The target is a bacterial polymerase beta nucleotidyltransferase domain-containing protein.

Target sequence: MILITKELPDEFKDDIIEAIKILNNAGCKEVYIFGSLVRGNYNEFSDIDIAVRGLSKKIFFEIGGKLLMNLKHKFDLVELEEGNSFSEFIEENEVFIRVA

Starting binder sequence: SILIAAVLSVLYLEALRLRRDREAMEAISKRPSKNEIKQISDDEVIATLRGVRYRIRRIGEDRYELVSLDPDVPIRRTYEIPSADDQ

All structures and binding outcomes described here are predicted by computation rather than measured.

## Variant 1: V10I and Y54F

Following V10I and Y54F, the binder's predicted affinity increases over that of the starting design. Neither position, in the binder's first helix and third strand respectively, touches the target steadily before or after mutation, so the contacts do not explain the gain. Both mutations are carried forward, and this variant becomes the reference, the best design so far, on which the next variant is built and against which it is judged.

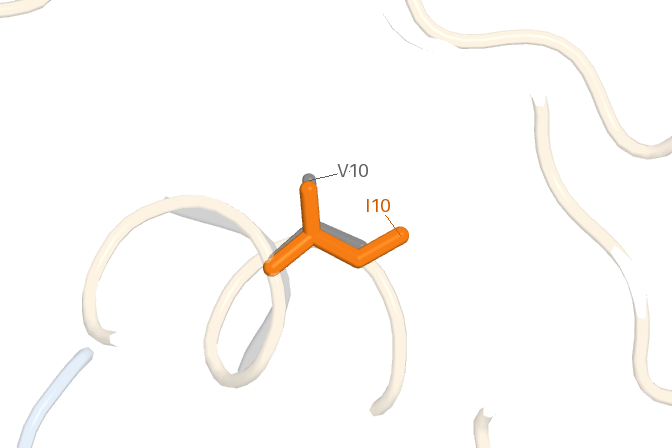
The V10I site, with no target residue near enough to draw; close-ups show the old side chain in gray, the new one in orange and target residues in blue. Only one of the repeated predictions is pictured each time, with dashes for its possible hydrogen bonds; the text counts only contacts that most of the models share.

## Variant 2: S9Y

S9Y yields a binder predicted to grip the target less firmly than the reference. Ser9, in the first helix, lies against target Phe61 and hydrogen-bonds to the backbone of target Glu62. Tyrosine keeps the Phe61 contact but loses the bond, probably because its hydroxyl sits too far from the helix. Although binder Leu11 gains a contact with target Met69, Ser9 is retained.

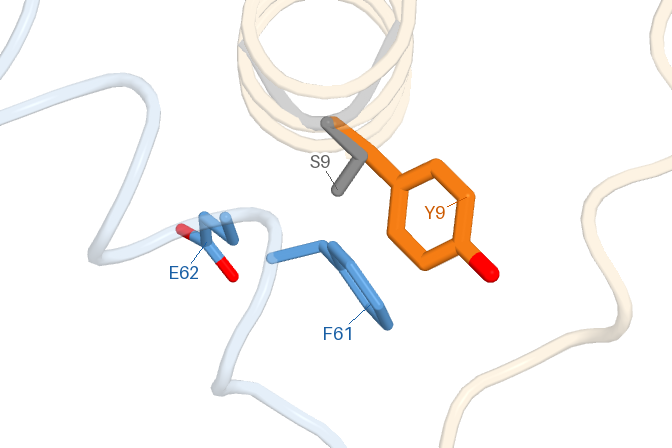
S9Y with target Phe61 and Glu62.

## Variant 3: L8R, L13M and R19M

With L8R, L13M and R19M, computed affinity falls below that of the reference. All three lie in the first helix. Arg8 keeps leucine's contacts with target Glu62, Gly65 and Lys66, forming a salt bridge with Glu62 but bringing like charge near Lys66. Met13 meets target Phe61 as leucine does.

The clearest loss is at binder Arg19, whose salt bridges to target Asp47 and Asp76 and hydrogen bond to the Phe75 backbone all vanish with uncharged methionine. This is the likeliest cause, although the variant does not isolate it. None of the mutations is kept.

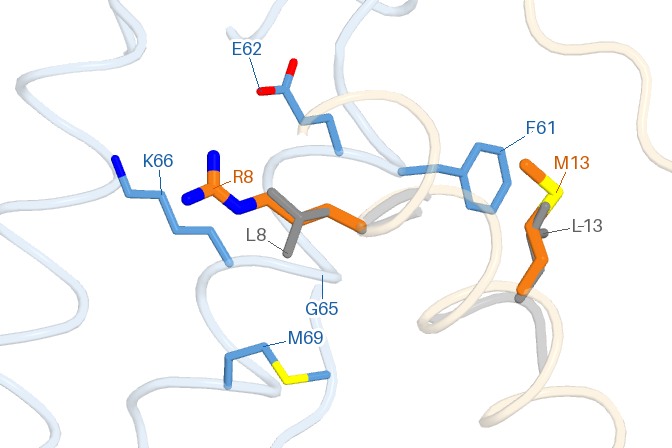
L8R and L13M with target Phe61, Glu62, Gly65, Lys66 and Met69.

## Variant 4: L8K and I37A

Introducing L8K and I37A sharply decreases the binder's predicted affinity. Lys8 still lies along target Glu62, Gly65 and Lys66. In the binder's first strand, Ile37 rests against target Met69, which the much shorter alanine only grazes. Lost hydrophobic contact is a plausible cause, though the lysine may contribute. New contacts from binder Leu11 to Met69 and binder Asn35 to target Leu68 do not compensate, and the reference stands.

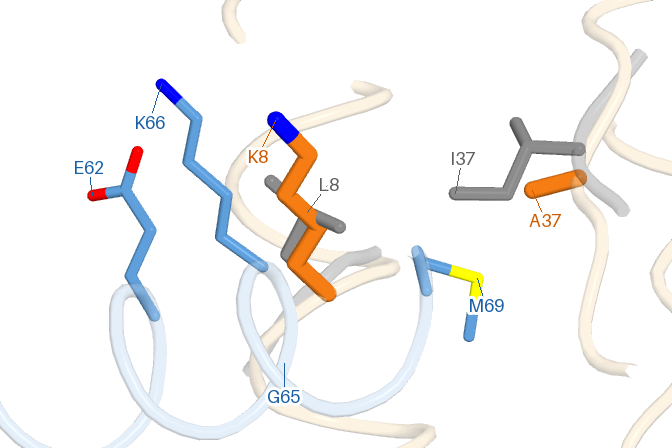
L8K and I37A with target Glu62, Gly65, Lys66 and Met69.

## Variant 5: S9V

Carrying S9V, the modelled complex appears less stable than the reference. Valine touches target Phe61 and Glu62, and binder Leu11 again reaches target Met69, but without a hydroxyl the side chain cannot reproduce serine's bond to the Glu62 backbone. Since valine is far smaller than tyrosine, bulk alone seems unlikely to explain both results at this position. The mutation is discarded.

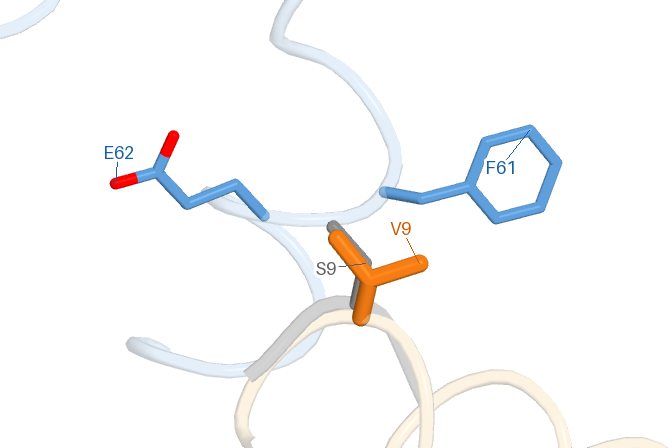
S9V with target Phe61 and Glu62.

## Variant 6: S9T, R22P and T48I

In the variant combining S9T, R22P and T48I, the predicted interaction is strengthened. Threonine resembles valine in shape but has a hydroxyl, and it preserves both the contact with target Phe61 and the bond to the Glu62 backbone. Binder Leu11 meets target Met69, as it also does in the less favorable variants.

Positions 22, in the binder's second helix, and 48, in its second strand, have no steady target contact before or after. Threonine appears to suit its site, but the gain cannot be assigned to one mutation. All three enter the new reference.

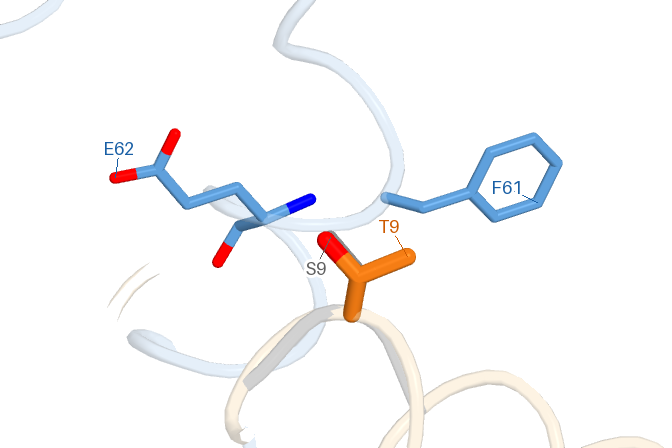
S9T with target Phe61 and Glu62.

## Variant 7: P82E

Predicted affinity following P82E is maintained at about the reference level. The position lies in a loop near the binder's C-terminus, where neither proline nor glutamate engages the target steadily, so the added charge has no evident partner. The reference is unchanged.

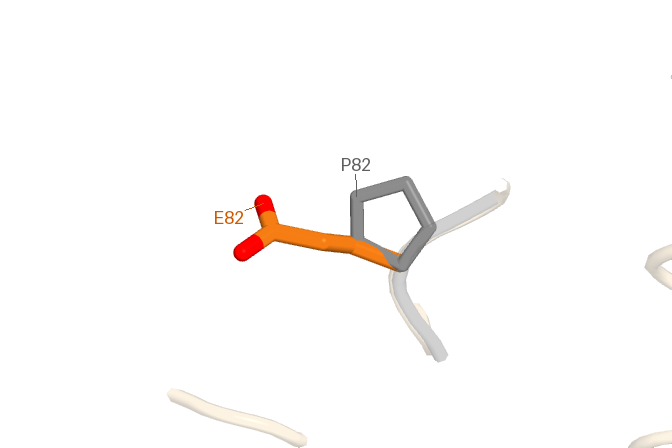
The P82E site, with no target residue near enough to draw.

## Variant 8: L13M and I37L

L13M and I37L yield a binder expected to grip the target about as firmly as the reference. Met13 takes over the contact with target Phe61, and Leu37 that with target Met69. Each exchange supplies a hydrophobic side chain of similar size, which suggests that these sites depend more on nonpolar bulk than on exact shape. Neither is adopted.

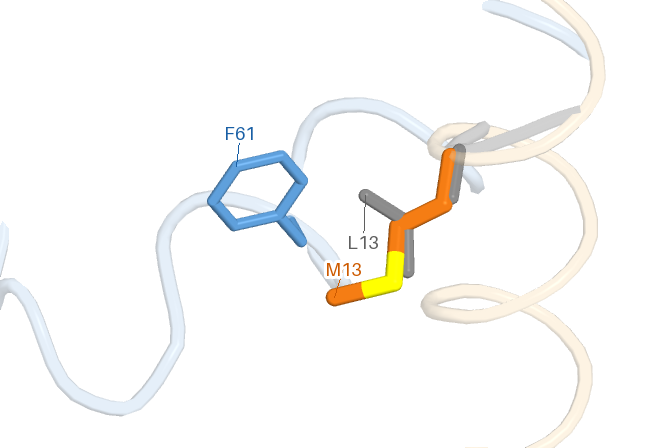
L13M with target Phe61.

## Variant 9: A5G

With A5G, computed affinity roughly matches that of the reference. Ala5, early in the binder's first helix, sits against target Glu62, whereas glycine hardly reaches it. The methyl group therefore seems to contribute little. Alanine remains in place.

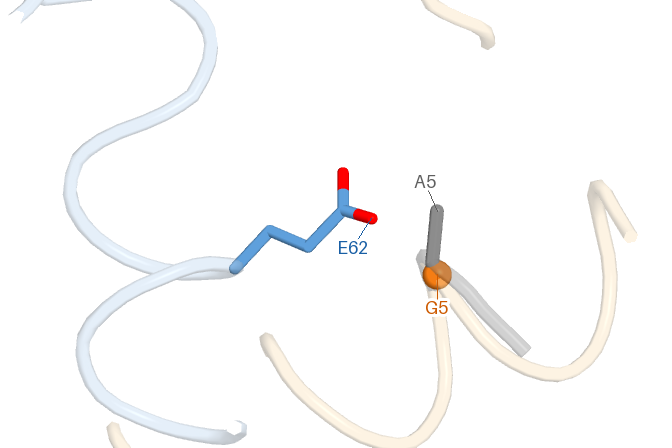
A5G with target Glu62.

## Variant 10: I37L and Q87M

Introducing I37L and Q87M leaves predicted affinity essentially unchanged. Leucine again substitutes for isoleucine against target Met69. At the binder's C-terminus, methionine lies beside target Lys58 just as glutamine does, suggesting that this contact has little need of a polar amide. Neither mutation is carried forward.

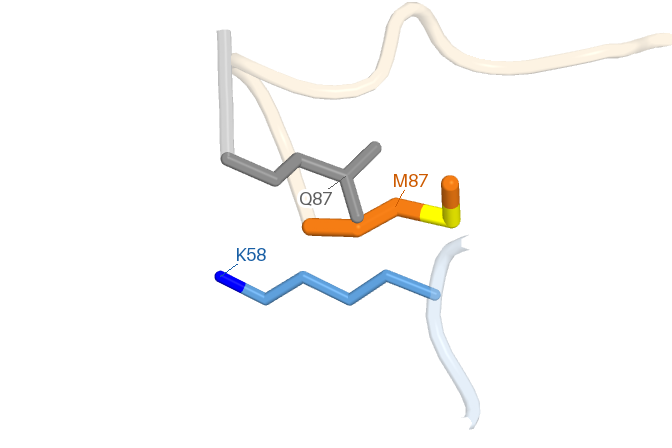
Q87M with target Lys58, the old binder superimposed on the new pose.

## Variant 11: Y12F and A15L

Carrying Y12F and A15L, the modelled complex appears about as stable as the reference. Binder Tyr12 lies over target Phe61, Gly64, Gly65 and Phe75, where the glycines leave room for a ring on the helix surface. Phenylalanine keeps these contacts, so the ring probably matters more than its hydroxyl. One helical turn along, Leu15 touches target Leu68 as alanine does.

The bond from binder Thr9 to the Glu62 backbone disappears without a net penalty, a caution against treating it as essential. The reference is retained.

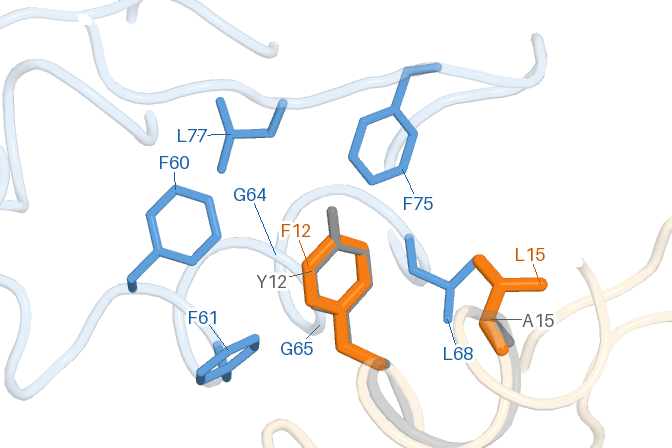
Y12F and A15L with target Phe60, Phe61, Gly64, Gly65, Leu68, Phe75 and Leu77.

## Variant 12: S33Y

In the S33Y variant, the predicted interaction with the target is strengthened. Ser33, in a binder loop, makes no steady target contact, whereas tyrosine reaches Lys72, His73 and Lys74 in the loop following the target's helix. A broad ring with a polar tip suits such a surface, since it can lie along the aliphatic stems of lysines while tolerating solvent.

This added contact apparently outweighs the loss of binder Thr9's hydrogen bond, the loss of binder Ala15's contact with target Leu68, and the approach of binder Arg50 to the like-charged target Lys74. The variant becomes the reference.

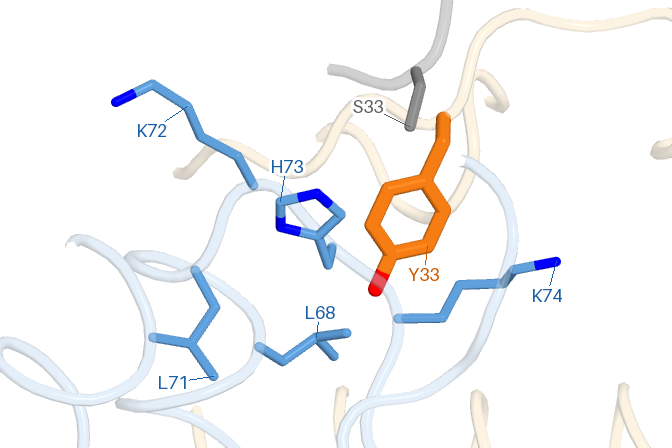
S33Y with target Leu68, Leu71, Lys72, His73 and Lys74.

## Variant 13: Y33F, I48Y and R50P

Following Y33F, I48Y and R50P, predicted affinity decreases greatly relative to the reference. The binder shifts on the target, Phe33 keeps only a glancing contact with target Lys72, and binder Asn35 no longer rests against target Leu68. Tyr48, like isoleucine, merely brushes target Met69.

Pro50 removes the like charge near target Lys74, but proline also constrains the backbone and may distort its loop. That effect cannot be separated from the missing hydroxyl at position 33 or the added bulk at 48. All three mutations are dropped.

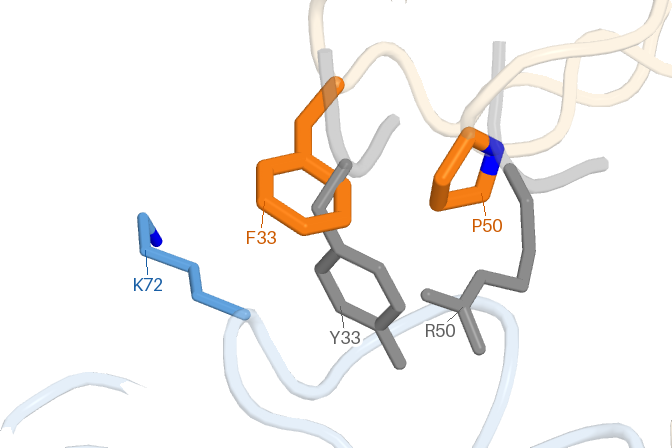
Y33F and R50P with target Lys72, the old binder superimposed on the new pose.

## Variant 14: N35H and L49F

N35H and L49F yield a binder predicted to hold the target about as firmly as the reference. Asn35, in the first strand, hydrogen-bonds to the backbone of target Leu68 and touches both Leu68 and Met69. Histidine, also a hydrogen-bond donor, does the same, while Phe49 in the second strand preserves leucine's hydrophobic contact with Leu68.

Binder Arg19 gains close contact with target Asp76, and binder Arg50 is no longer near target Lys74, with no net benefit. The reference stays as it is.

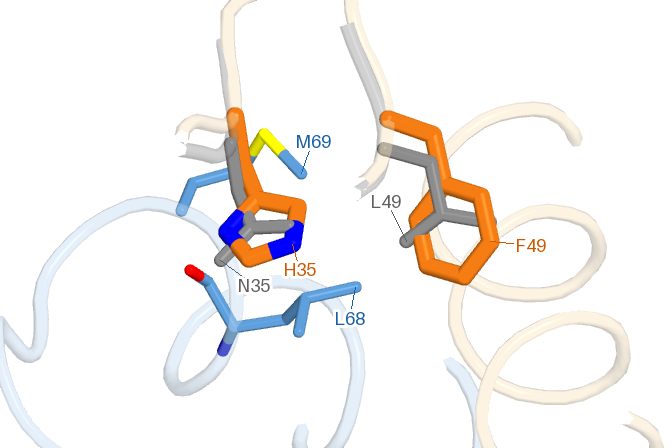
N35H and L49F with target Leu68 and Met69.

## Variant 15: L8R

With L8R alone, computed affinity is comparable to that of the reference. Arginine preserves the contacts with target Glu62, Gly65 and Lys66, and its salt bridge to Glu62 may be offset by repulsion from Lys66. Because L13M is also tolerated in variant 8, suspicion for the decline in variant 3 falls further on R19M, although the backgrounds differ. Leu8 is kept.

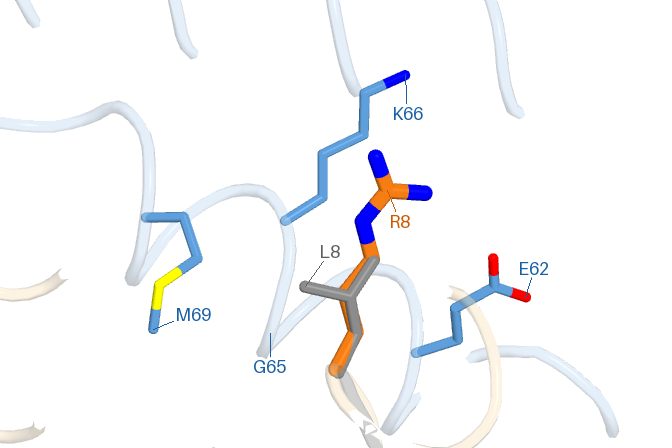
L8R with target Glu62, Gly65, Lys66 and Met69.

## Variant 16: Y12F, Y33H and E36F

Introducing Y12F, Y33H and E36F greatly decreases predicted affinity. Phe12 keeps the ring's contacts with target Phe61, Gly64, Gly65 and Phe75, but the smaller His33 only skims target Lys72 and Lys74. Phe36, in the first strand, is as marginal to target Met69 as glutamate.

Binder Asn35 and Ile37 also lose their packing against target Leu68 and Met69 respectively, and binder Arg50 moves away from Lys74. The earlier tolerance of Y12F points toward Y33H, E36F or both. None is retained.

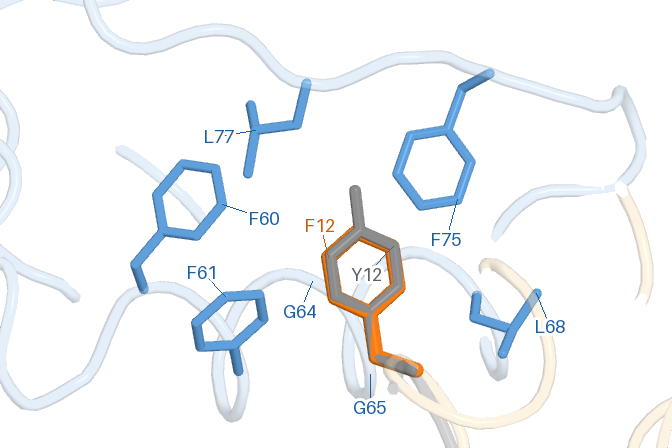
Y12F with target Phe60, Phe61, Gly64, Gly65, Leu68, Phe75 and Leu77.

## Variant 17: A5R, L11R and N35L

Carrying A5R, L11R and N35L, the modelled complex appears far less stable than the reference. No reliable binding arrangement emerges, so only the original contacts can guide interpretation. A5R puts a long side chain where alanine meets target Glu62, L11R places a charge at the hydrophobic contact with target Met69, and N35L removes the donor to the target's Leu68 backbone. Any of these could contribute, and all are discarded.

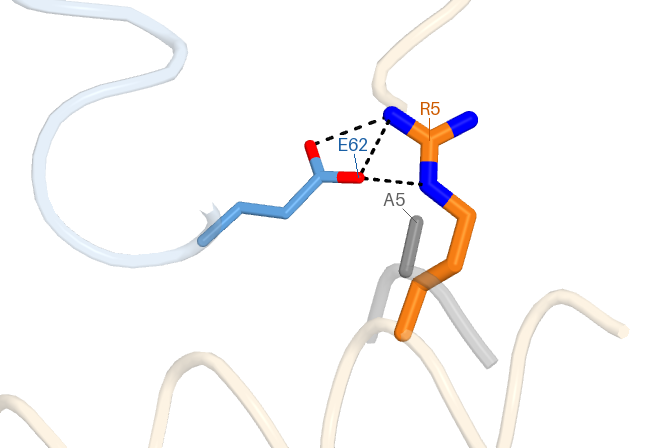
A5R with target Glu62.

## The final design and the target's preferences

The best design is variant 12, which carries S9T, V10I, R22P, S33Y, T48I and Y54F. Its interface is modelled with confidence, and it is predicted to bind far better than the starting design.

Final binder sequence: SILIAAVLTILYLEALRLRRDPEAMEAISKRPYKNEIKQISDDEVIAILRGVRFRIRRIGEDRYELVSLDPDVPIRRTYEIPSADDQ

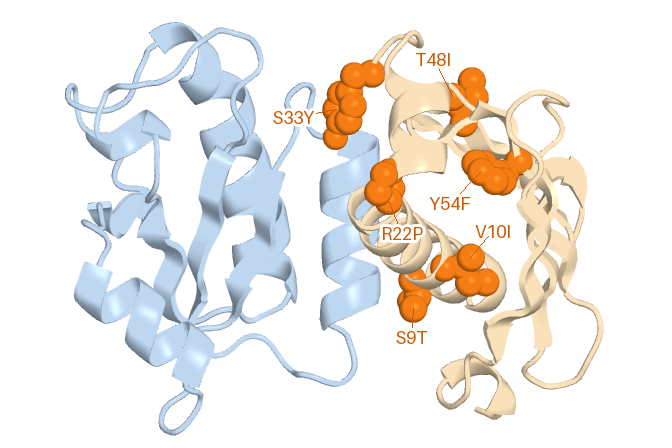
The final complex, with the target in pale blue, the binder in pale orange and side chains that differ from the start as orange spheres.

The predictions favor a binder that covers the target helix from Phe61 to Met69 with largely hydrophobic side chains. An aromatic ring at binder position 12 lies over the target's glycines and reaches Phe61 and Phe75, while binder Leu13 and Leu16 also meet Phe61. Target Leu68 and Met69 are covered by binder Leu49, Leu11 and Ile37, and the substitutions tolerated at 13, 37 and 49 all remain sizeable and nonpolar. Position 8, beside the target's charged Glu62 and Lys66, accepts leucine or arginine.

Around this core, the predictions favor serine or threonine at binder position 9, although its hydrogen bond is absent from the final model. They also favor arginine at 19 to pair with target Asp76, and a donor such as asparagine or histidine at 35 for the Leu68 backbone. Tyrosine at 33, against target Lys72 to Lys74, is the only mutation shown to improve predicted binding on its own.

Tyrosine and valine at binder position 9 are individually disfavored. The combined variants, with less certainty about each mutation, argue against shrinking Ile37, neutralizing Arg19, replacing Tyr33, charging position 11 or removing the donor at 35.